A nanobody against a Nocardia Cro/C1-type HTH DNA-binding domain-containing protein

The target sequence: MVLRMDHLDEMVAKRVQHVLAKRGVALNDLVKHTGMPAAVLRRRLAAQGSFTLCELARIAAFAGCRTAELIPQTGRR

The starting nanobody, numbered sequentially rather than by an antibody scheme: QVQLVESGGGLVQPGGSLRLSCVASGFTVSSSAMNWFRQAPGKEREFVAGVLAGSDITYYADSVKGRFTVSRDDAKNTVYLQMNSLKPEDTGVYYCKRERFRSGPGLWGQGTQVTVSS

The predicted pose of the binder on its target:
């Protein structure tokens, strides 16, 4: 039950990268749609700072998936 | 019309290096996320490395991080996979894949064989 914040940032970043790649989302289009500057997106994707829930929701909406798909599962499977 | 062709595979000793090429025609590689997958005999295809559409952001499977480098040459419309410090477990057929927006049908190349063996 120990929360590992920096490990969570890495897991989220990896899942976001996977979803963006799998759904063919271009970074420039994501910048336009979400309003996140490219530099901020690059830092988030490098696990240098946490995505906010609003950021994840906007990314998911543009990618055509559910926000829950961007949130790591808790060690199951 | 739209096509991906991989090349550069071969037989190499453990610790060796290979550079794979994926030449695209019918579309501009920078406009799509371009991924490398591999498939060992009797196993499912697994993700290896890729580059995100419209950027130079690259990402790697944990098993290859630090050993493999993906890059893109837009002038040649080509994606590369530089594979260093190769291990026998890297053996398999390597495929280049173009990802389509919102999971439209992707496009696979035919693959190139990589064998790491003494």
């Amino acid at each position: 039950m120990v929360l590992r914040m920096d490990h969570l940032d890495e897991m989220v970043a990896k899942r976001v990268q996977h979803v963006l790649a799998k759904r063919g989302v271009a970074l420039n289009d994501l910048v336009k749609h979400t309003g996140m500057p490219a530099a901020v997106l690059r830092r988030r994707l490098a696990a240098q700072g946490s995505f906010t829930l609003c950021e994840l929701a906007r990314i998911a909406a543009f990618a055509g998936c559910r926000t829950a798909e961007l949130i790591p599962q808790t060690g199951r499977r | 019309q739209v096509q991906l062709v991989e090349s550069g595979g071969g037989l190499v000793q453990p610790g060796g290096s290979l550079r794979l090429s994926c030449v695209a025609s019918g579309f501009t590689v920078s406009s799509s996320a371009m991924n490398w997958f591999r498939q060992a005999p009797g196993k499912e295809r697994e993700f290896v490395a890729g580059v995100l559409a419209g950027s130079d952001i690259t990402y790697y499977a944990d098993s290859v991080k630090g050993r493999f480098t993906v890059s893109r040459d837009d002038a040649k419309n080509t994606v590369y996979l530089q594979m260093n410090s190769l291990k026998p477990e890297d053996t398999g057929v390597y495929y280049c894949k173009r990802e389509r927006f919102r999971s439209g049908p992707g496009l696979w190349g035919q693959g190139t064989q990589v064998t790491v063996s003494s």

All structures and binding outcomes here are computed predictions, not measurements.

1. With leucine in place of Tyr59, in CDR2, the binder is expected to bind more tightly. Both side chains rest against Gln17 and Ala21 on a target helix, so the aromatic ring seems dispensable, and a smaller group may let the surfaces settle together. Nearby, the binder's Asn35 gains a hydrogen bond to the backbone of Ala21, and its Ala33 moves from Ala21 to the target's Gly24, which binder Phe101 now also meets. The binder's Arg102 loses hydrogen bonds to target Arg23 and Ala61. This variant becomes the incumbent.

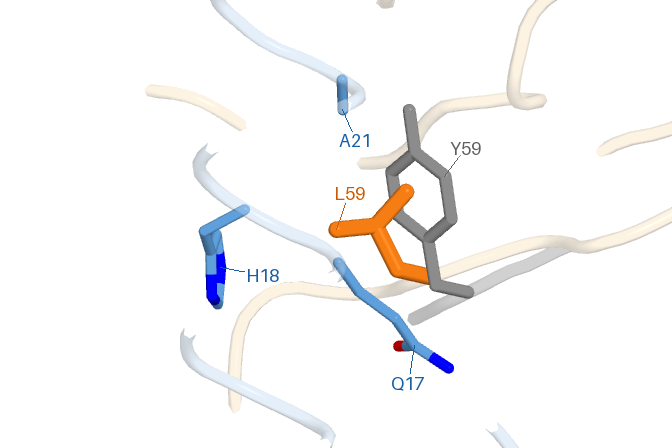
Leucine in place of Tyr59 beside Gln17, His18 and Ala21, with the old side chain gray, the new one orange and target residues blue. Dashes in these pictures mark polar contacts in a single prediction; the text goes by what most predictions agree on, which may be fewer bonds.

2. Leucine in place of Ser55, also in CDR2, produces weaker predicted binding. The serine lies against the target's Leu27, which might seem to invite a greasy partner, but the variant cannot be placed reliably on the target. Perhaps this part of the loop needs something small or polar. Ser55 stays.

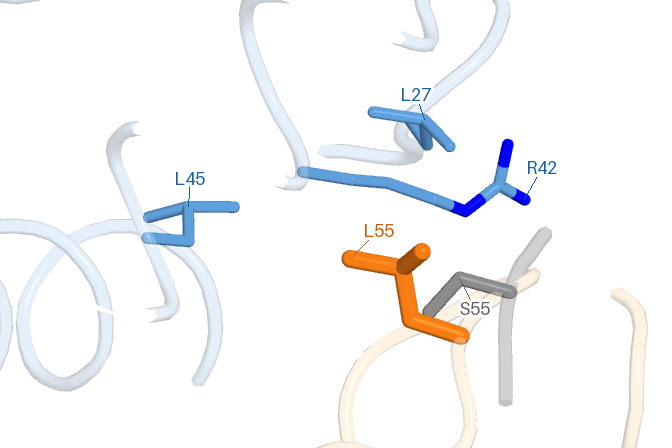
Leucine in place of Ser55, with target residues Leu27, Arg42 and Leu45.

3. For leucine in place of Phe101, in CDR3, the computed verdict is strongly detrimental. The phenyl ring spans the target's Gly24, Val25, Phe62 and Ala63, bridging a loop and a separate helix. Leucine is hydrophobic too, but probably lacks the reach and flat face to cover both. Its own contacts are uncertain, and the incumbent stands.

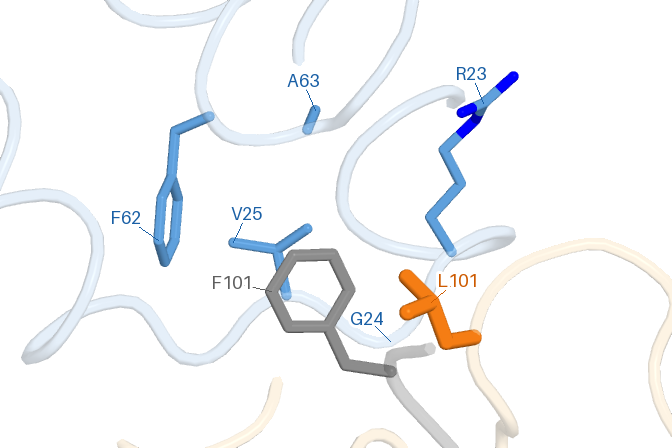
Leucine in place of Phe101, laid onto the earlier pose, with target residues Arg23, Gly24, Val25, Phe62 and Ala63.

4. The variant with leucine in place of Gly54 is predicted to bind far less strongly than the incumbent. This CDR2 glycine only grazes the target's Leu27 and Asn28, and the variant has no dependable pose. The loop may need a backbone conformation that glycine adopts easily, or there may be no room for a side chain. The glycine is kept.

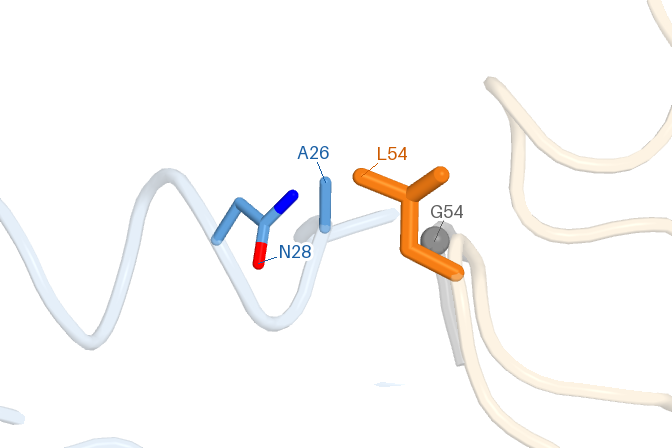
Leucine in place of Gly54, near target residues Ala26 and Asn28.

5. With aspartate in place of Glu99, in CDR3, the binder is expected to bind less tightly. The glutamate lies against the target's Lys22. Aspartate keeps the negative charge but is one methylene shorter, so reach may matter here, although the modelled complex is too uncertain to confirm it. Glu99 stays.

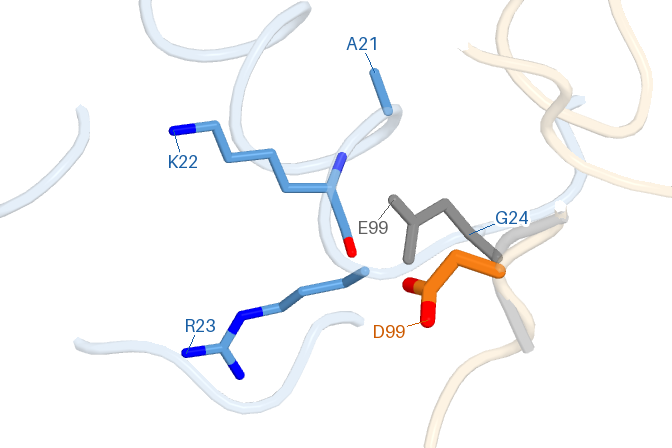
Aspartate in place of Glu99, laid onto the earlier pose, with target residues Ala21, Lys22, Arg23 and Gly24.

6. What glutamine in place of Ile57 produces is weaker predicted binding. This CDR2 isoleucine makes only glancing contact with the target's Gln17, Leu27, Arg42 and Leu45, and no clear arrangement emerges for the variant. A polar amide plausibly makes a poorer neighbor for the two leucines, or supports the loop less well. The incumbent is unchanged.

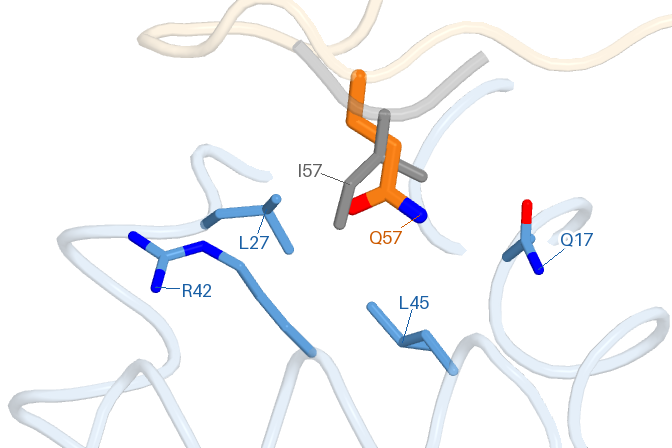
Glutamine in place of Ile57, among target residues Gln17, Leu27, Arg42 and Leu45.

7. Threonine in place of Phe101 is judged strongly detrimental to predicted binding. Again the variant finds no convincing position on the target. A short, partly polar side chain would presumably leave bare much of the surface that the ring covers around the target's Val25 and Phe62. Phenylalanine remains.

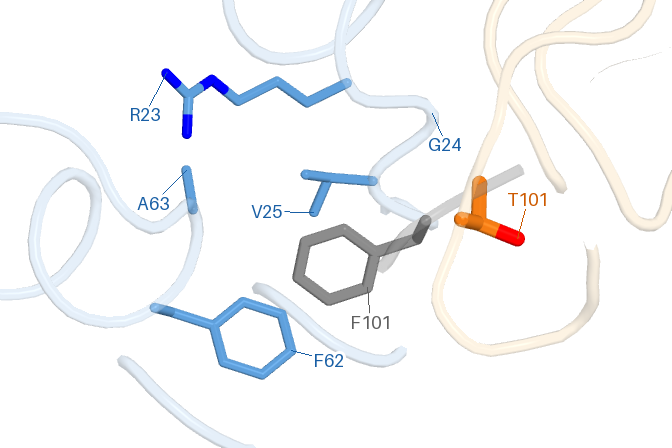
Threonine in place of Phe101, laid onto the earlier pose, with target residues Arg23, Gly24, Val25, Phe62 and Ala63.

8. The variant with leucine in place of Ala53, in CDR2, is predicted to bind more strongly than the incumbent. Like alanine, leucine sits on the target's Ala26 and makes a main-chain hydrogen bond with the backbone of Leu27; the larger side chain probably buries more of that loop. The binder's Ile57 now meets target Leu45 and its Phe101 reaches Arg23, while its Leu52 leaves Ala21 and its Ser55 leaves Leu27. Leu53 is carried forward.

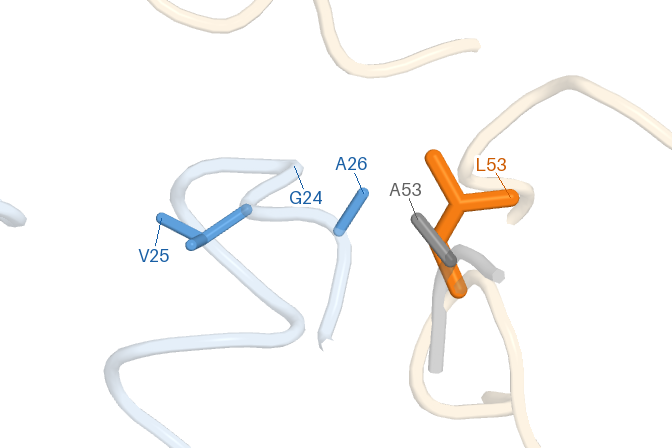
Leucine in place of Ala53, beside target residues Gly24, Val25 and Ala26.

9. With tyrosine in place of Phe101, the binder is expected to bind far less tightly. The ring now lies against the target's Arg23, Gly24, Val25, Phe62 and Ala63, and tyrosine adds only a hydroxyl. The variant's pose is unreliable, but a snug, largely nonpolar site could well refuse that extra length and polarity. The substitution is dropped.

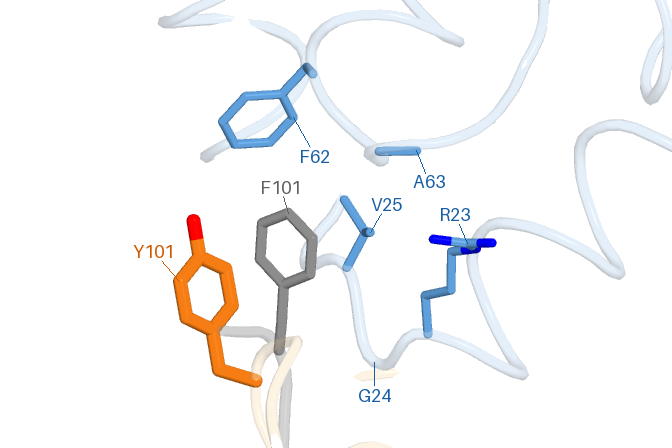
Tyrosine in place of Phe101, laid onto the earlier pose, with target residues Arg23, Gly24, Val25, Phe62 and Ala63.

10. Threonine in place of Leu59 yields tighter predicted binding. Leucine leans on the target's Gln17, His18 and Ala21; threonine concentrates on Gln17, keeping that contact and adding a hydrogen bond. The binder's Leu52 also gains contact with Gln17 and Ala21. Both steps down in size at position 59 have helped, suggesting that this partly polar helix face suits a compact residue, particularly one that can hydrogen bond. Thr59 joins the incumbent.

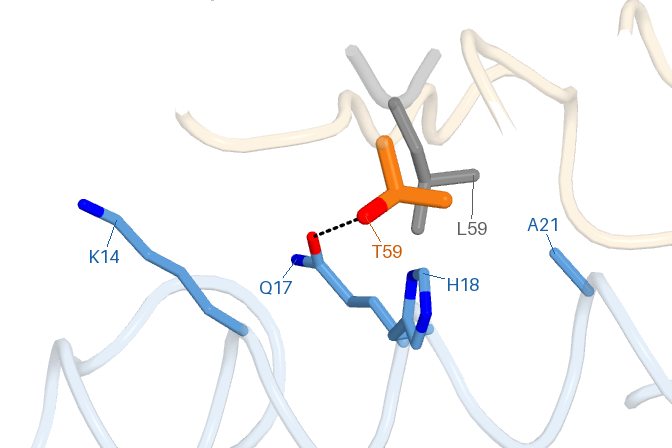
Threonine in place of Leu59, with target residues Lys14, Gln17, His18 and Ala21.

11. For tyrosine in place of Phe101, now alongside Thr59, the computed verdict is strongly detrimental. This time the contacts can be read. Tyrosine stays on the target's Val25 and Phe62 and hydrogen bonds to the backbone of Phe62, but gives up Arg23, Gly24 and Ala63, while the binder's Arg102 stops resting against Phe62. The new hydrogen bond appears to be poor compensation for the broad fit of phenylalanine, which is retained.

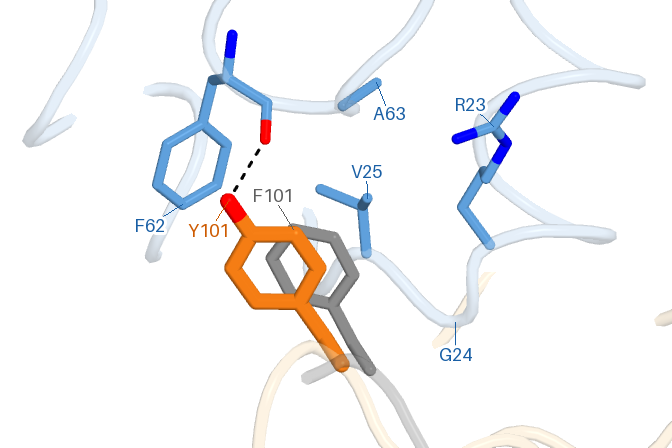
Tyrosine in place of Phe101, with target residues Arg23, Gly24, Val25, Phe62 and Ala63.

12. The variant with tyrosine in place of Leu52, in CDR2, is predicted to bind much less strongly than the incumbent. Leucine nestles against Gln17, Leu20 and Ala21 on the target helix. A long, rigid phenol probably cannot fit there without pushing the partners apart, though there is no trustworthy pose to show it. The incumbent holds.

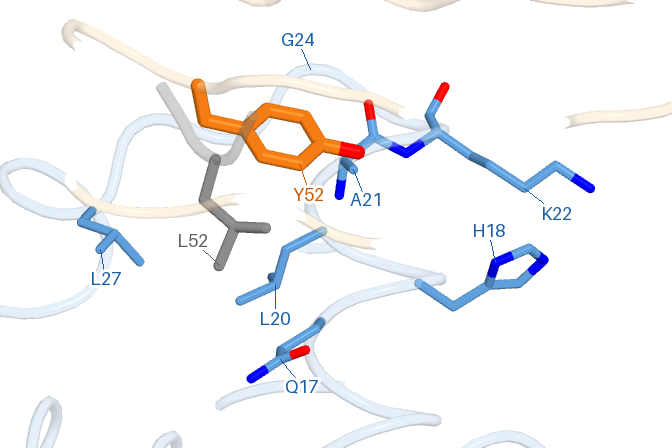
Tyrosine in place of Leu52, laid onto the earlier pose, with target residues including Gln17, Leu20, Ala21 and Leu27.

13. With asparagine in place of Phe101, the binder is expected to bind far less tightly. The variant's placement is uncertain, but a small amide seems ill suited to replace the ring's packing on target residues 23 to 25, Phe62 and Ala63. Taken with leucine, threonine and tyrosine, this points to a need for both aromatic shape and a wholly nonpolar side chain. Phe101 stays.

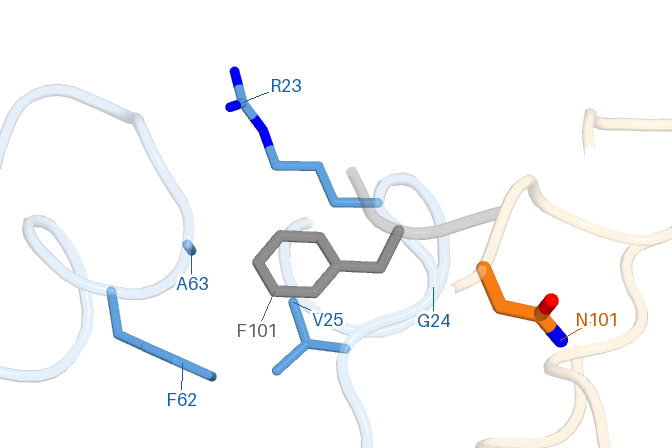
Asparagine in place of Phe101, laid onto the earlier pose, with target residues Arg23, Gly24, Val25, Phe62 and Ala63.

14. Alanine in place of Leu53, a reversion, produces much weaker predicted binding. The contact with the target's Ala26 and the backbone hydrogen bond with Leu27 both survive. Elsewhere, binder residues Leu52, Glu99 and Phe101 lose target Gln17, Gly24 and Arg23 respectively, while binder Arg102 gains a backbone hydrogen bond with Arg23 and contact with Ala63 and Gly64. These exchanges do not readily explain so large a drop, but the result supports the idea that leucine's bulk matters. Leu53 is kept.

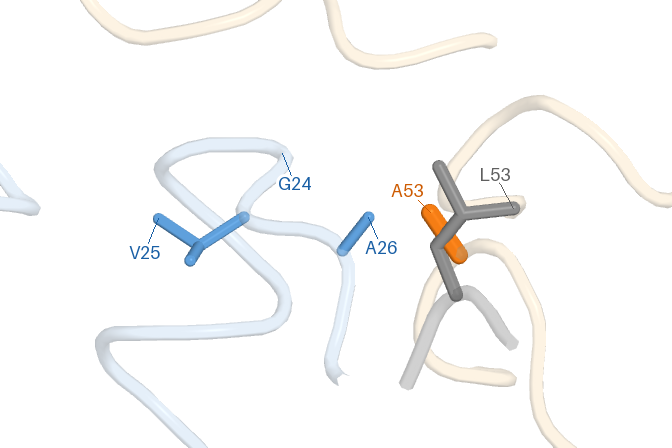
Alanine in place of Leu53, beside target residues Gly24, Val25 and Ala26.

15. For glycine in place of Ser103, in CDR3, the computed verdict is beneficial. Serine has no consistent contact with the target, and glycine merely brushes its Lys22 and Arg23. The effect is probably indirect: a more permissive backbone may help the neighboring binder residue, Arg102, which now hydrogen bonds to Arg23 through its main chain. The binder's Asn35 also closes on target Ala21, while its Leu52, Ile57 and Glu99 lose Ala21, Gln17 and Gly24 respectively. Gly103 is carried forward.

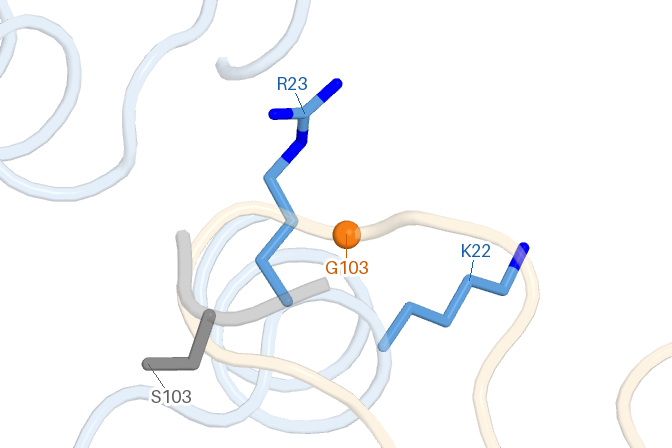
Glycine in place of Ser103, with the old binder laid onto the new pose, near target residues Lys22 and Arg23.

16. The variant with isoleucine in place of Leu52 is predicted to bind more strongly than the incumbent. Both isomers touch the target's Gln17 and Leu20, and the only other change is that the binder's framework Phe47 loses Ala21, so the contacts do not explain the gain. Branching nearer the backbone may give a neater fit in a space that seems too tight for tyrosine. Ile52 enters the incumbent.

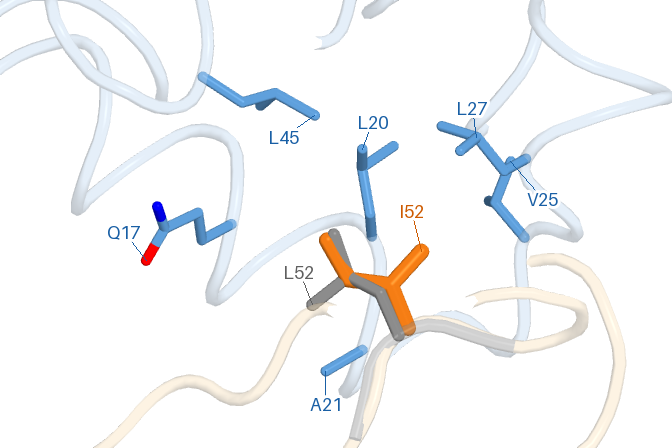
Isoleucine in place of Leu52, with target residues including Gln17, Leu20, Ala21 and Leu27.

17. With isoleucine in place of Arg102, in CDR3, the binder is expected to bind far less tightly. Arginine holds the target's Arg23 through its main chain, hydrogen bonds to the backbone of Ala61 and Phe62, and lies against Ala63 and Gly64. Its guanidinium suits the carbonyls exposed at the end of a helix. Isoleucine has neither that reach nor side-chain donors, which likely explains why the variant has no well-defined pose. Arg102 stays.

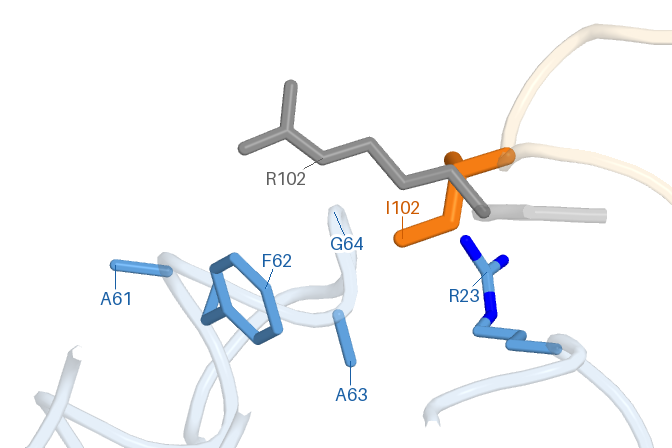
Isoleucine in place of Arg102, laid onto the earlier pose, with target residues Arg23, Ala61, Phe62, Ala63 and Gly64.

18. What glutamate in place of Leu53 produces is weaker predicted binding. It preserves the contact with the target's Ala26 and the backbone hydrogen bond with Leu27, and the binder's Ile52 even gains Ala21. The difference presumably lies in chemistry, with a carboxylate set against a nonpolar patch and no evident charged partner. Leu53 is retained.

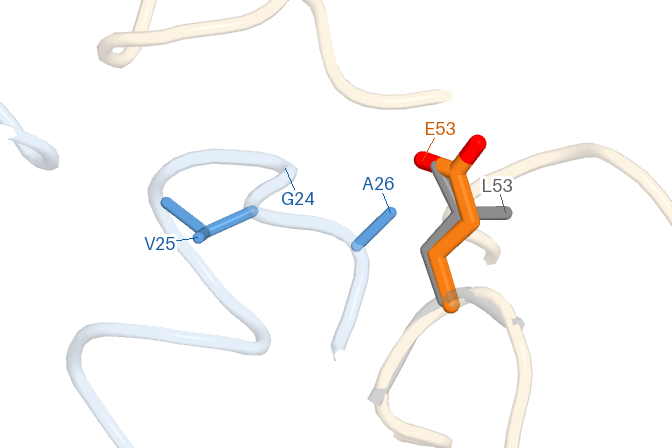
Glutamate in place of Leu53, beside target residues Gly24, Val25 and Ala26.

The best design carries Ile52, Leu53, Thr59 and Gly103. It is predicted to bind far better than the starting nanobody, and its interface is modelled with confidence.

Its sequence: QVQLVESGGGLVQPGGSLRLSCVASGFTVSSSAMNWFRQAPGKEREFVAGVILGSDITTYADSVKGRFTVSRDDAKNTVYLQMNSLKPEDTGVYYCKRERFRGGPGLWGQGTQVTVSS

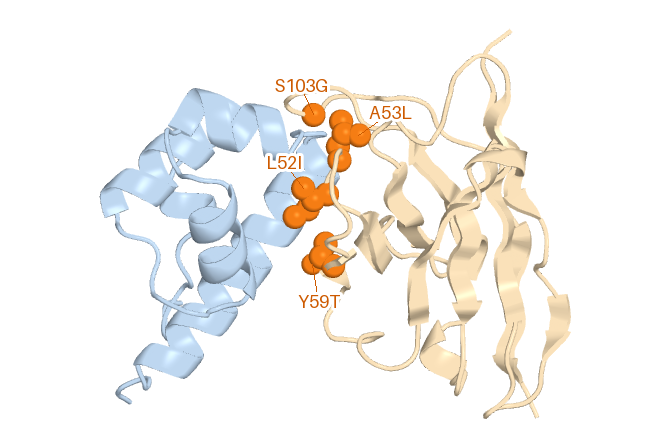
The final complex, with the target pale blue, the binder pale orange and the side chains that differ from the start as orange spheres.

The predictions favor a binder that grips the target from Lys14 to Leu27 with CDR2 and neighboring residues, while CDR3 reaches across to target residues 61 to 64. In CDR3 they favor phenylalanine at 101, against the target's Val25 and Phe62, and arginine at 102, hydrogen bonding to the backbone at the helix end. Glutamate is preferred to aspartate at 99, beside target Lys22, and glycine to serine at 103.

In CDR2 they favor isoleucine at 52 against the target's Gln17 and Leu20, and leucine at 53 over Ala26, with its main chain bonded to Leu27. Position 59 does best small and polar, its threonine hydrogen bonding to target Gln17 and His18 in the final model. That model also has salt bridges from binder Asp56 to Arg42 and from binder Asp62 to Lys14, though neither position was varied.

The predictions argue against bulky side chains at binder positions 54 and 55, tyrosine at 52, alanine or glutamate at 53, glutamine for Ile57, and isoleucine for Arg102. Most consistently, they argue against replacing Phe101, where even the hydroxyl of tyrosine is expected to cost a great deal of affinity.